# Editing a minibinder against a bAvd-like domain

The binder covers a largely helical surface on a bAvd-like domain-containing protein from unclassified Elusimicrobiota, where exposed aromatic and aliphatic side chains lie beside charged ones. All structures and outcomes described here are computed, not measured.

Target sequence, possibly one domain of the protein: MLKDLVLFQKCYDLLKWLHGLLAKYPKSERFVLAQKTENAALELIEAVIVANAALEKTPALGRANLALEKLRVWVRLGFELRYASLRQYEHAARRLDELGRLLGGWQRRFAKSAAGKDSRSADGGTR

Starting minibinder, 63 residues: MMSAIEEEKEDLREFERRMKSKLRRILRRLRRNGLISAVAVERWEKYFDRMEESMERDIERLQ

The predicted pose of the binder on its target:
Amino acid sequence: MLKDLVLFQKCYDLLKWLHGLLAKYPKSERFVLAQKTENAALELIEAVIVANAALEKTPALGRANLALEKLRVWVRLGFELRYASLRQYEHAARRLDELGRLLGGWQRRFAKSAAGKDSRSADGGTR
Amino acid sequence: MMSAIEEEKEDLREFERRMKSKLRRILRRLRRNGLISAVAVERWEKYFDRMEESMERDIERLQ
């Protein structure tokens, strides 16, 4: 599972980049939108830490996906409110897409190695 | 000349200290809630220490 450390590092690098972006948001948003964005990034990181250590990874990988979607929403909103430029938004969107692909790849690899897919009555068996 | 660069370096160090504090709080909460083992906490803390050392080297190279 060396790929989960790569995923963690990419999540952390995005958080570092966001720090610079969010610091430039209006002061009225520093404790609202900027905080929500940072918190979603930390939720993603937390979920990756849990998934790395957990025998059953499906709950943590689910939380990671939710945090990633929150990040997409908050970053998009920052752009729509004109706190981030188009160039900044496109950069963040590309980074978030990459994280989504890495997370999805991890989910598929775990599903194959787990062998037991019996809890997947609704969605085809990787949970 | 180095005033702006030194301010950027210090901002990055403050960010790193703040994030290390938040990450350690996360590890404590996960351990307290039984979501990761003590061995996993130790492993992650060593990783965060190595990451911090690597980042300090990168910060020192900023020109």

The binder's first helix runs across target Y12, L15, H19, E38, L42, E46 and I49. A loop passes target V50 and A53, and the second helix returns over target L5, F8 and Y12. Each mutant is made from, and compared with, the best design so far, called the parent. All edits are to the binder.

## 1. W44Y and Y47D

With W44Y and Y47D in place, predicted binding falls sharply. Y44 keeps the tryptophan's contacts with target L5, F8 and I49 and hydrogen-bonds to N52. D47 still reaches target L5, F8 and Q9, but puts a charge where a ring lay against nonpolar side chains. Either edit could be responsible.

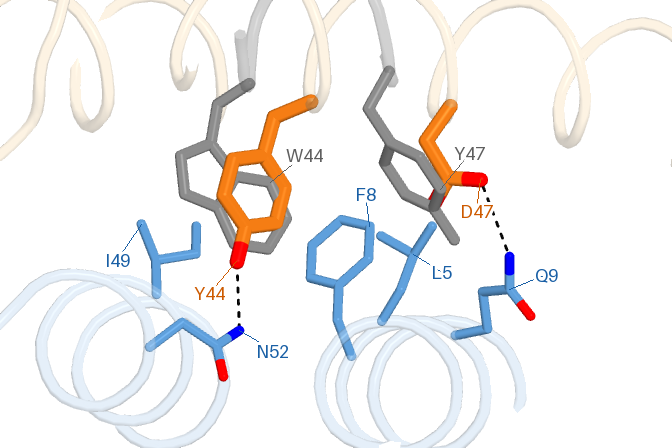
W44Y and Y47D near target L5, F8, Q9, I49 and N52, with old side chains gray, new ones orange and target residues blue. Dashes in these pictures mark polar contacts in a single prediction; only those that persist from model to model count as bonds in the text.

## 2. E16P and K22R

Relative to the parent, E16P and K22R weaken the predicted association. Proline removes a hydrogen bond to target Y12 and may distort the first helix. R22 exchanges packing on target L42 for a salt bridge to E38. Their separate effects are unresolved.

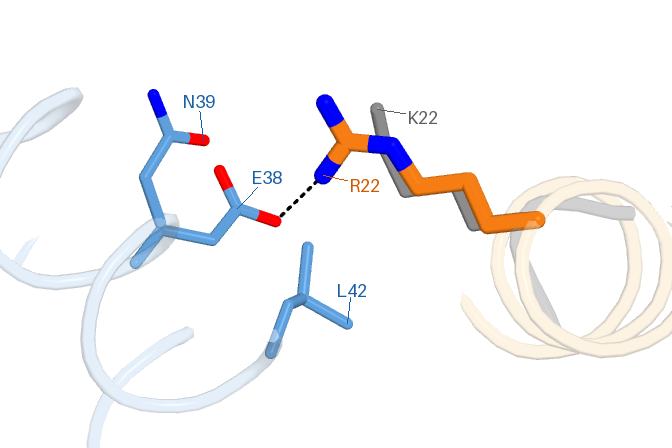
K22R with target E38, N39 and L42.

## 3. L35E

The L35E mutant is predicted to bind more tightly and becomes the parent. The loop leucine only grazed target V50, whereas glutamate forms a salt bridge with target R63, apparently outweighing its proximity to the target's negative E46. Binder R43 also gains contact with target M1.

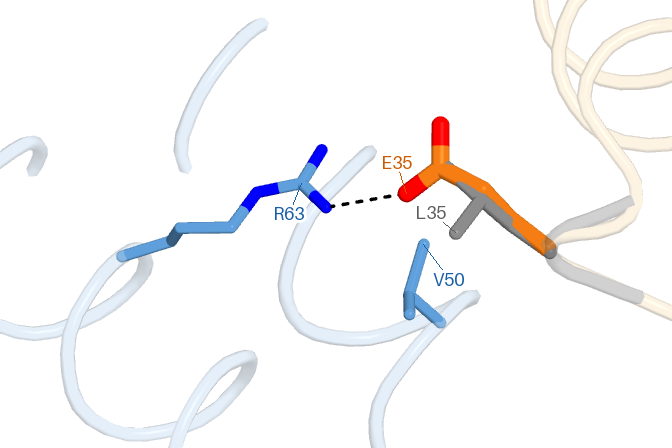
L35E with target V50 and R63.

## 4. Y47D

With Y47D alone, predicted binding drops steeply. Aspartate retains contact with target L5 but loses the packing on F8 and the hydrogen bond to Q9. This nonpolar patch appears to suit a ring far better than a short carboxylate, which may also explain mutant 1.

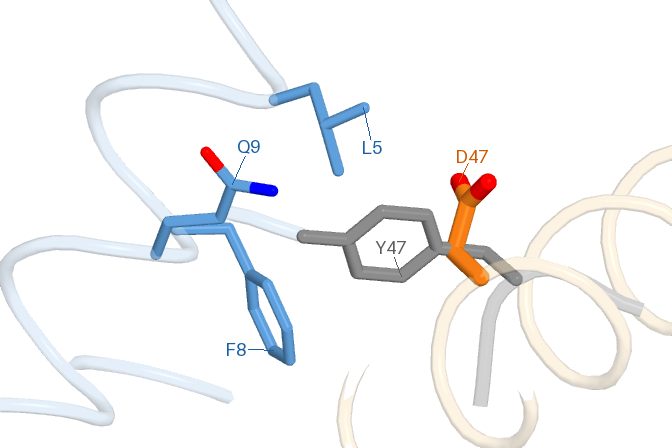
Y47D with target L5, F8 and Q9.

## 5. L30Y and F48M

Together, L30Y and F48M greatly weaken the modelled association. Y30 hydrogen-bonds to target E46 and still touches V50, but loses I49, while M48 gives up target F8. Binder L23 and L27 also lose their packing, suggesting a wider disturbance that cannot be assigned to one edit.

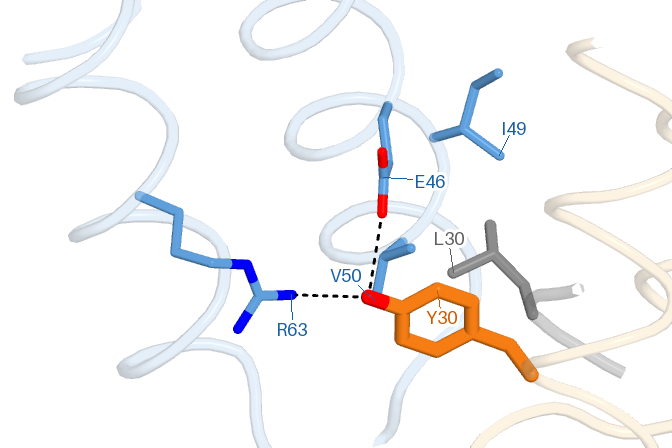
L30Y with target E46, I49, V50 and R63.

## 6. L30R

The L30R mutant is expected to bind more loosely than the parent. Arginine makes a salt bridge with target E46, but approaches the like charge of target R63. Binder positions 27 and 30 both lose target I49, and the new ion pair seemingly fails to compensate.

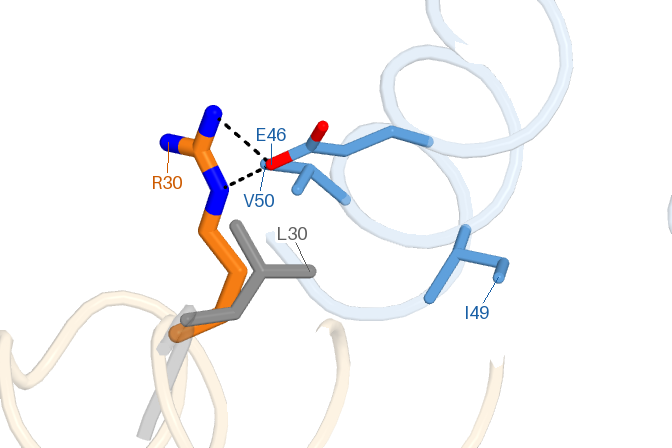
L30R with target E46, I49 and V50.

## 7. L23M

With L23M in place, computed binding declines. The side chain leaves target Y12 for I45, and the salt bridge from binder K22 to target E38 disappears. Methionine is similarly nonpolar, so leucine's branched shape may be what suits this site.

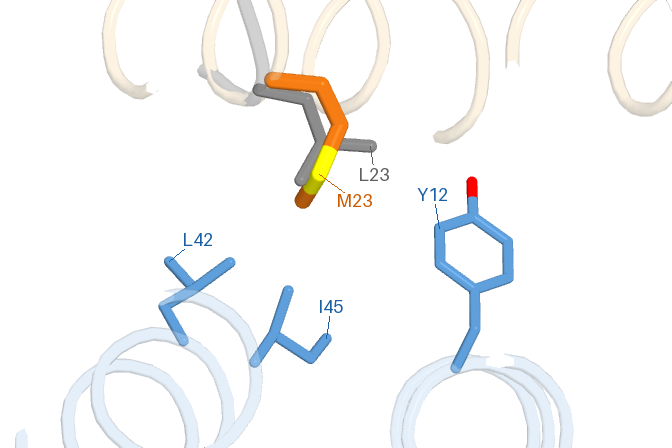
L23M with target Y12, L42 and I45.

## 8. D11V and L30K

D11V and L30K leave the predicted association about unchanged, and the parent stays. Valine loses the hydrogen bond to target H19. Like arginine, K30 pairs with target E46 and loses I49, but it avoids a close approach to R63. That difference, new packing by binder M19, I36 and M51, or D11V itself might offset the losses.

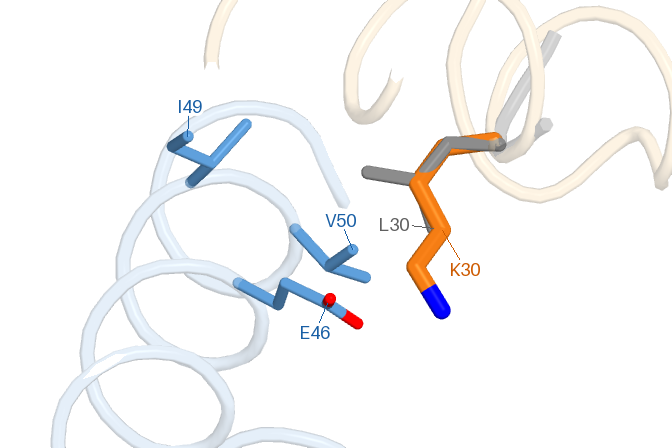
L30K with target E46, I49 and V50.

## 9. E35Y

The E35Y mutant is a looser binder in the prediction. Tyrosine packs against target V50 but cannot keep the salt bridge to R63. Since leucine also fares worse than glutamate, this loop position seems to reward negative charge over nonpolar contact.

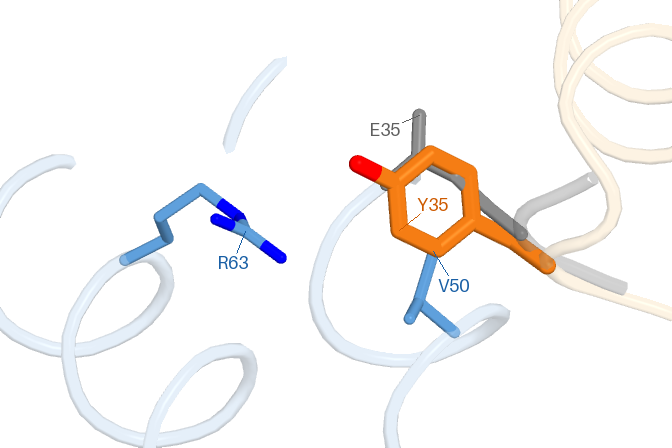
E35Y with target V50 and R63.

## 10. R29F

With R29F in place, predicted binding falls markedly. The salt bridge to target E46 is removed, and the phenyl ring finds no stable partner. Binder K22 also loses target E38, so the first helix probably suffers from losing two links to this acidic stretch.

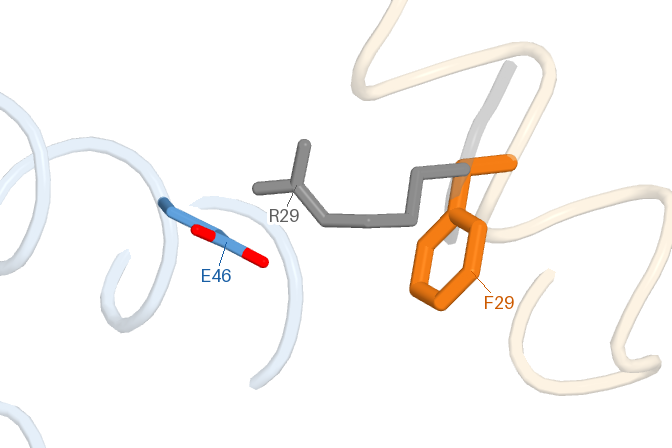
R29F with target E46.

## 11. F15Q and L30F

Relative to the parent, F15Q and L30F severely weaken the predicted association. F15 lay against target Y12, L15, K16 and H19, whereas glutamine offers only a hydrogen bond to the K16 backbone. F30 preserves the leucine's partners, though binder L27 loses target I49. The lost ring at 15 is a plausible cause, but is not isolated.

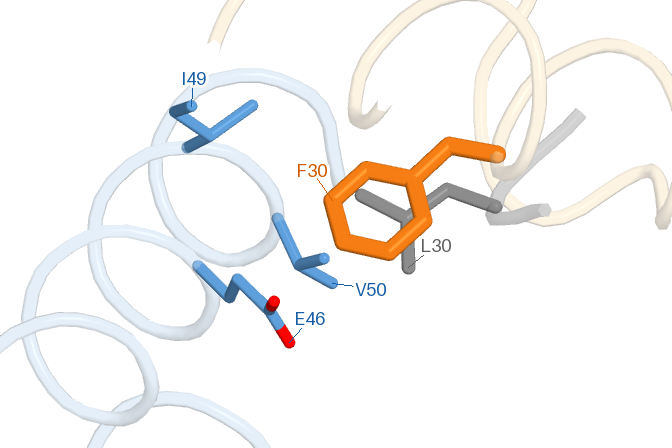
L30F with target E46, I49 and V50.

## 12. I36Q

The I36Q mutant is expected to bind less tightly. This loop residue leaves target A53 to pack on I49 and hydrogen-bond to its backbone. A polar amide may be a poor exchange for a branched hydrocarbon resting on alanine.

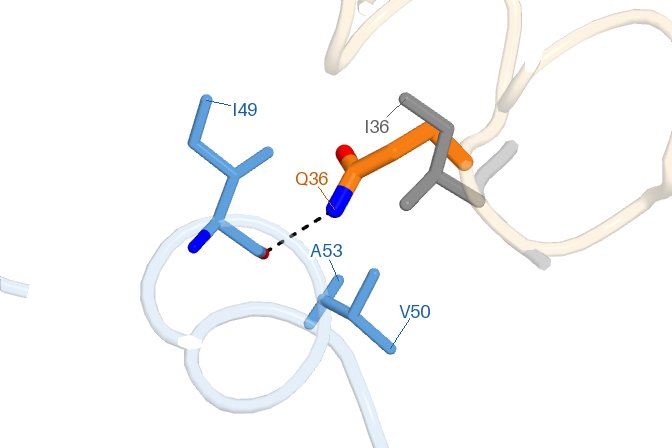
I36Q with target I49, V50 and A53.

## 13. L23A and F48A

With L23A and F48A in place, predicted binding falls heavily, and no reliable bound arrangement emerges. The original side chains covered target Y12 and F8, respectively. Trimming both to methyl groups may hollow out the interface or destabilize the binder, but there are no dependable contacts to interpret.

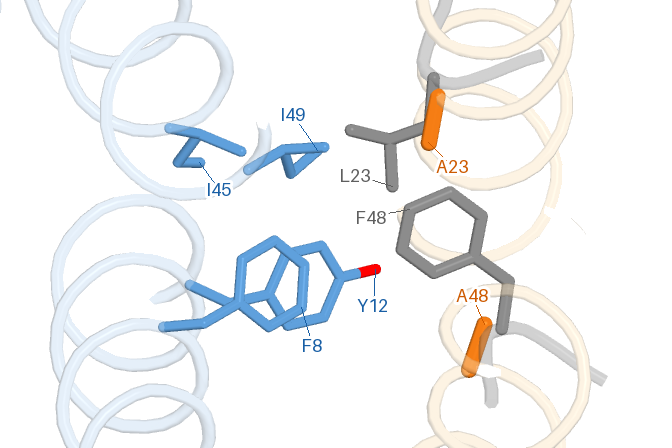
L23A and F48A with target F8, Y12, I45 and I49.

## 14. M19E and R43N

M19E and R43N weaken the computed association. E19 keeps target Y12 but loses L15 and brings a negative charge near target E38. N43 shifts from target M1 to L2. Repulsion and lost packing at 19 are plausible explanations, although the edits are not separated.

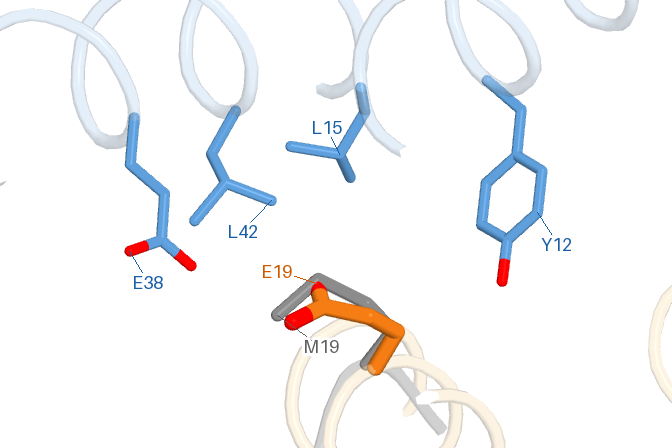
M19E with target Y12, L15, E38 and L42.

## 15. R43E and M55E

The mutant carrying R43E and M55E is predicted to bind more tightly and becomes the parent. The old side chains packed on target M1 and Y12, while the glutamates make only glancing contact, so their own interactions do not explain the gain. Binder E16 and K20 gain hydrogen bonds to target Y12, which may contribute. Neither edit can be credited alone.

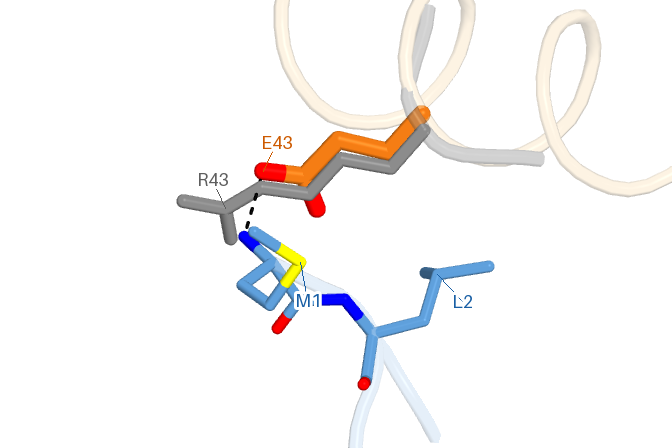
R43E with target M1 and L2.

## 16. K22H and L30F

With K22H and L30F in place, predicted binding falls. Histidine trades the salt bridge to target E38 for a hydrogen bond to E46, which loses its pairing with binder R29. F30 keeps the leucine's partners, but binder L27 again loses target I49. Either edit may contribute.

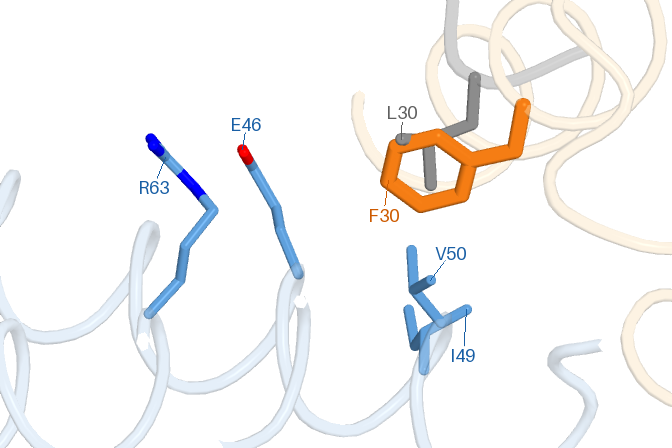
L30F with target E46, I49, V50 and R63.

## 17. E7A and F15W

E7A and F15W leave the modelled association essentially level, and neither is carried forward. Position 7 has no persistent target contact before or after. W15 covers target Y12, L15, K16 and H19 just as phenylalanine does, suggesting room for either ring.

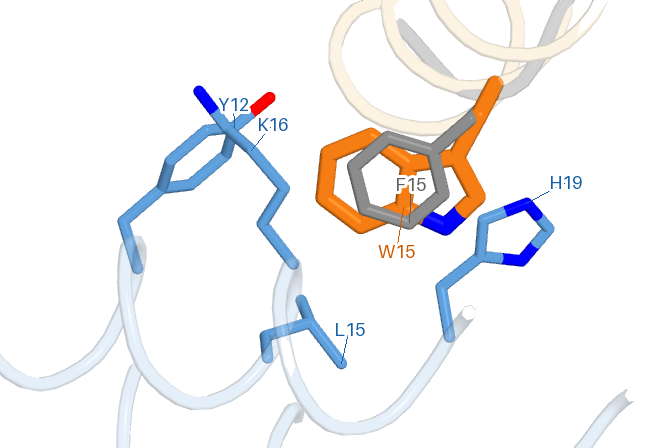
F15W with target Y12, L15, K16 and H19.

## What the target favors

The best design is mutant 15, carrying L35E, R43E and M55E. It has a confidently modelled interface and is predicted to bind far better than the starting design.

Final sequence: MMSAIEEEKEDLREFERRMKSKLRRILRRLRRNGEISAVAVEEWEKYFDRMEESEERDIERLQ

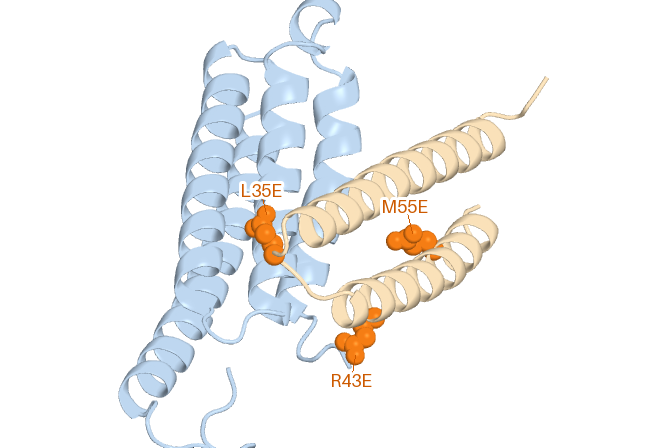
The final complex, with the target pale blue, the binder pale orange and side chains that differ from the start as orange spheres.

The predictions favor broad nonpolar coverage of the target's helices. Binder W44, Y47 and F48 surround target F8, while an aromatic at 15, with M19 and L23, covers the region around target Y12. Binder L27, L30 and I36 supply aliphatic packing along target I49, V50 and A53. Single edits support the choices at 23, 30, 36 and 47, whereas the evidence for 15, 19, 44 and 48 comes from paired edits.

Around this packing, the predictions favor complementary charge: binder R29 facing target E46, K22 facing E38, and E35 facing R63. Glutamates at 43 and 55 are favored as a pair.

They disfavor aspartate at 47, a ring in place of the charge at 29 or 35, and probably a carboxylate near target E38. No mutant that replaces L30 improves on its parent, and a new hydrogen bond or salt bridge seldom appears to repay the loss of established packing.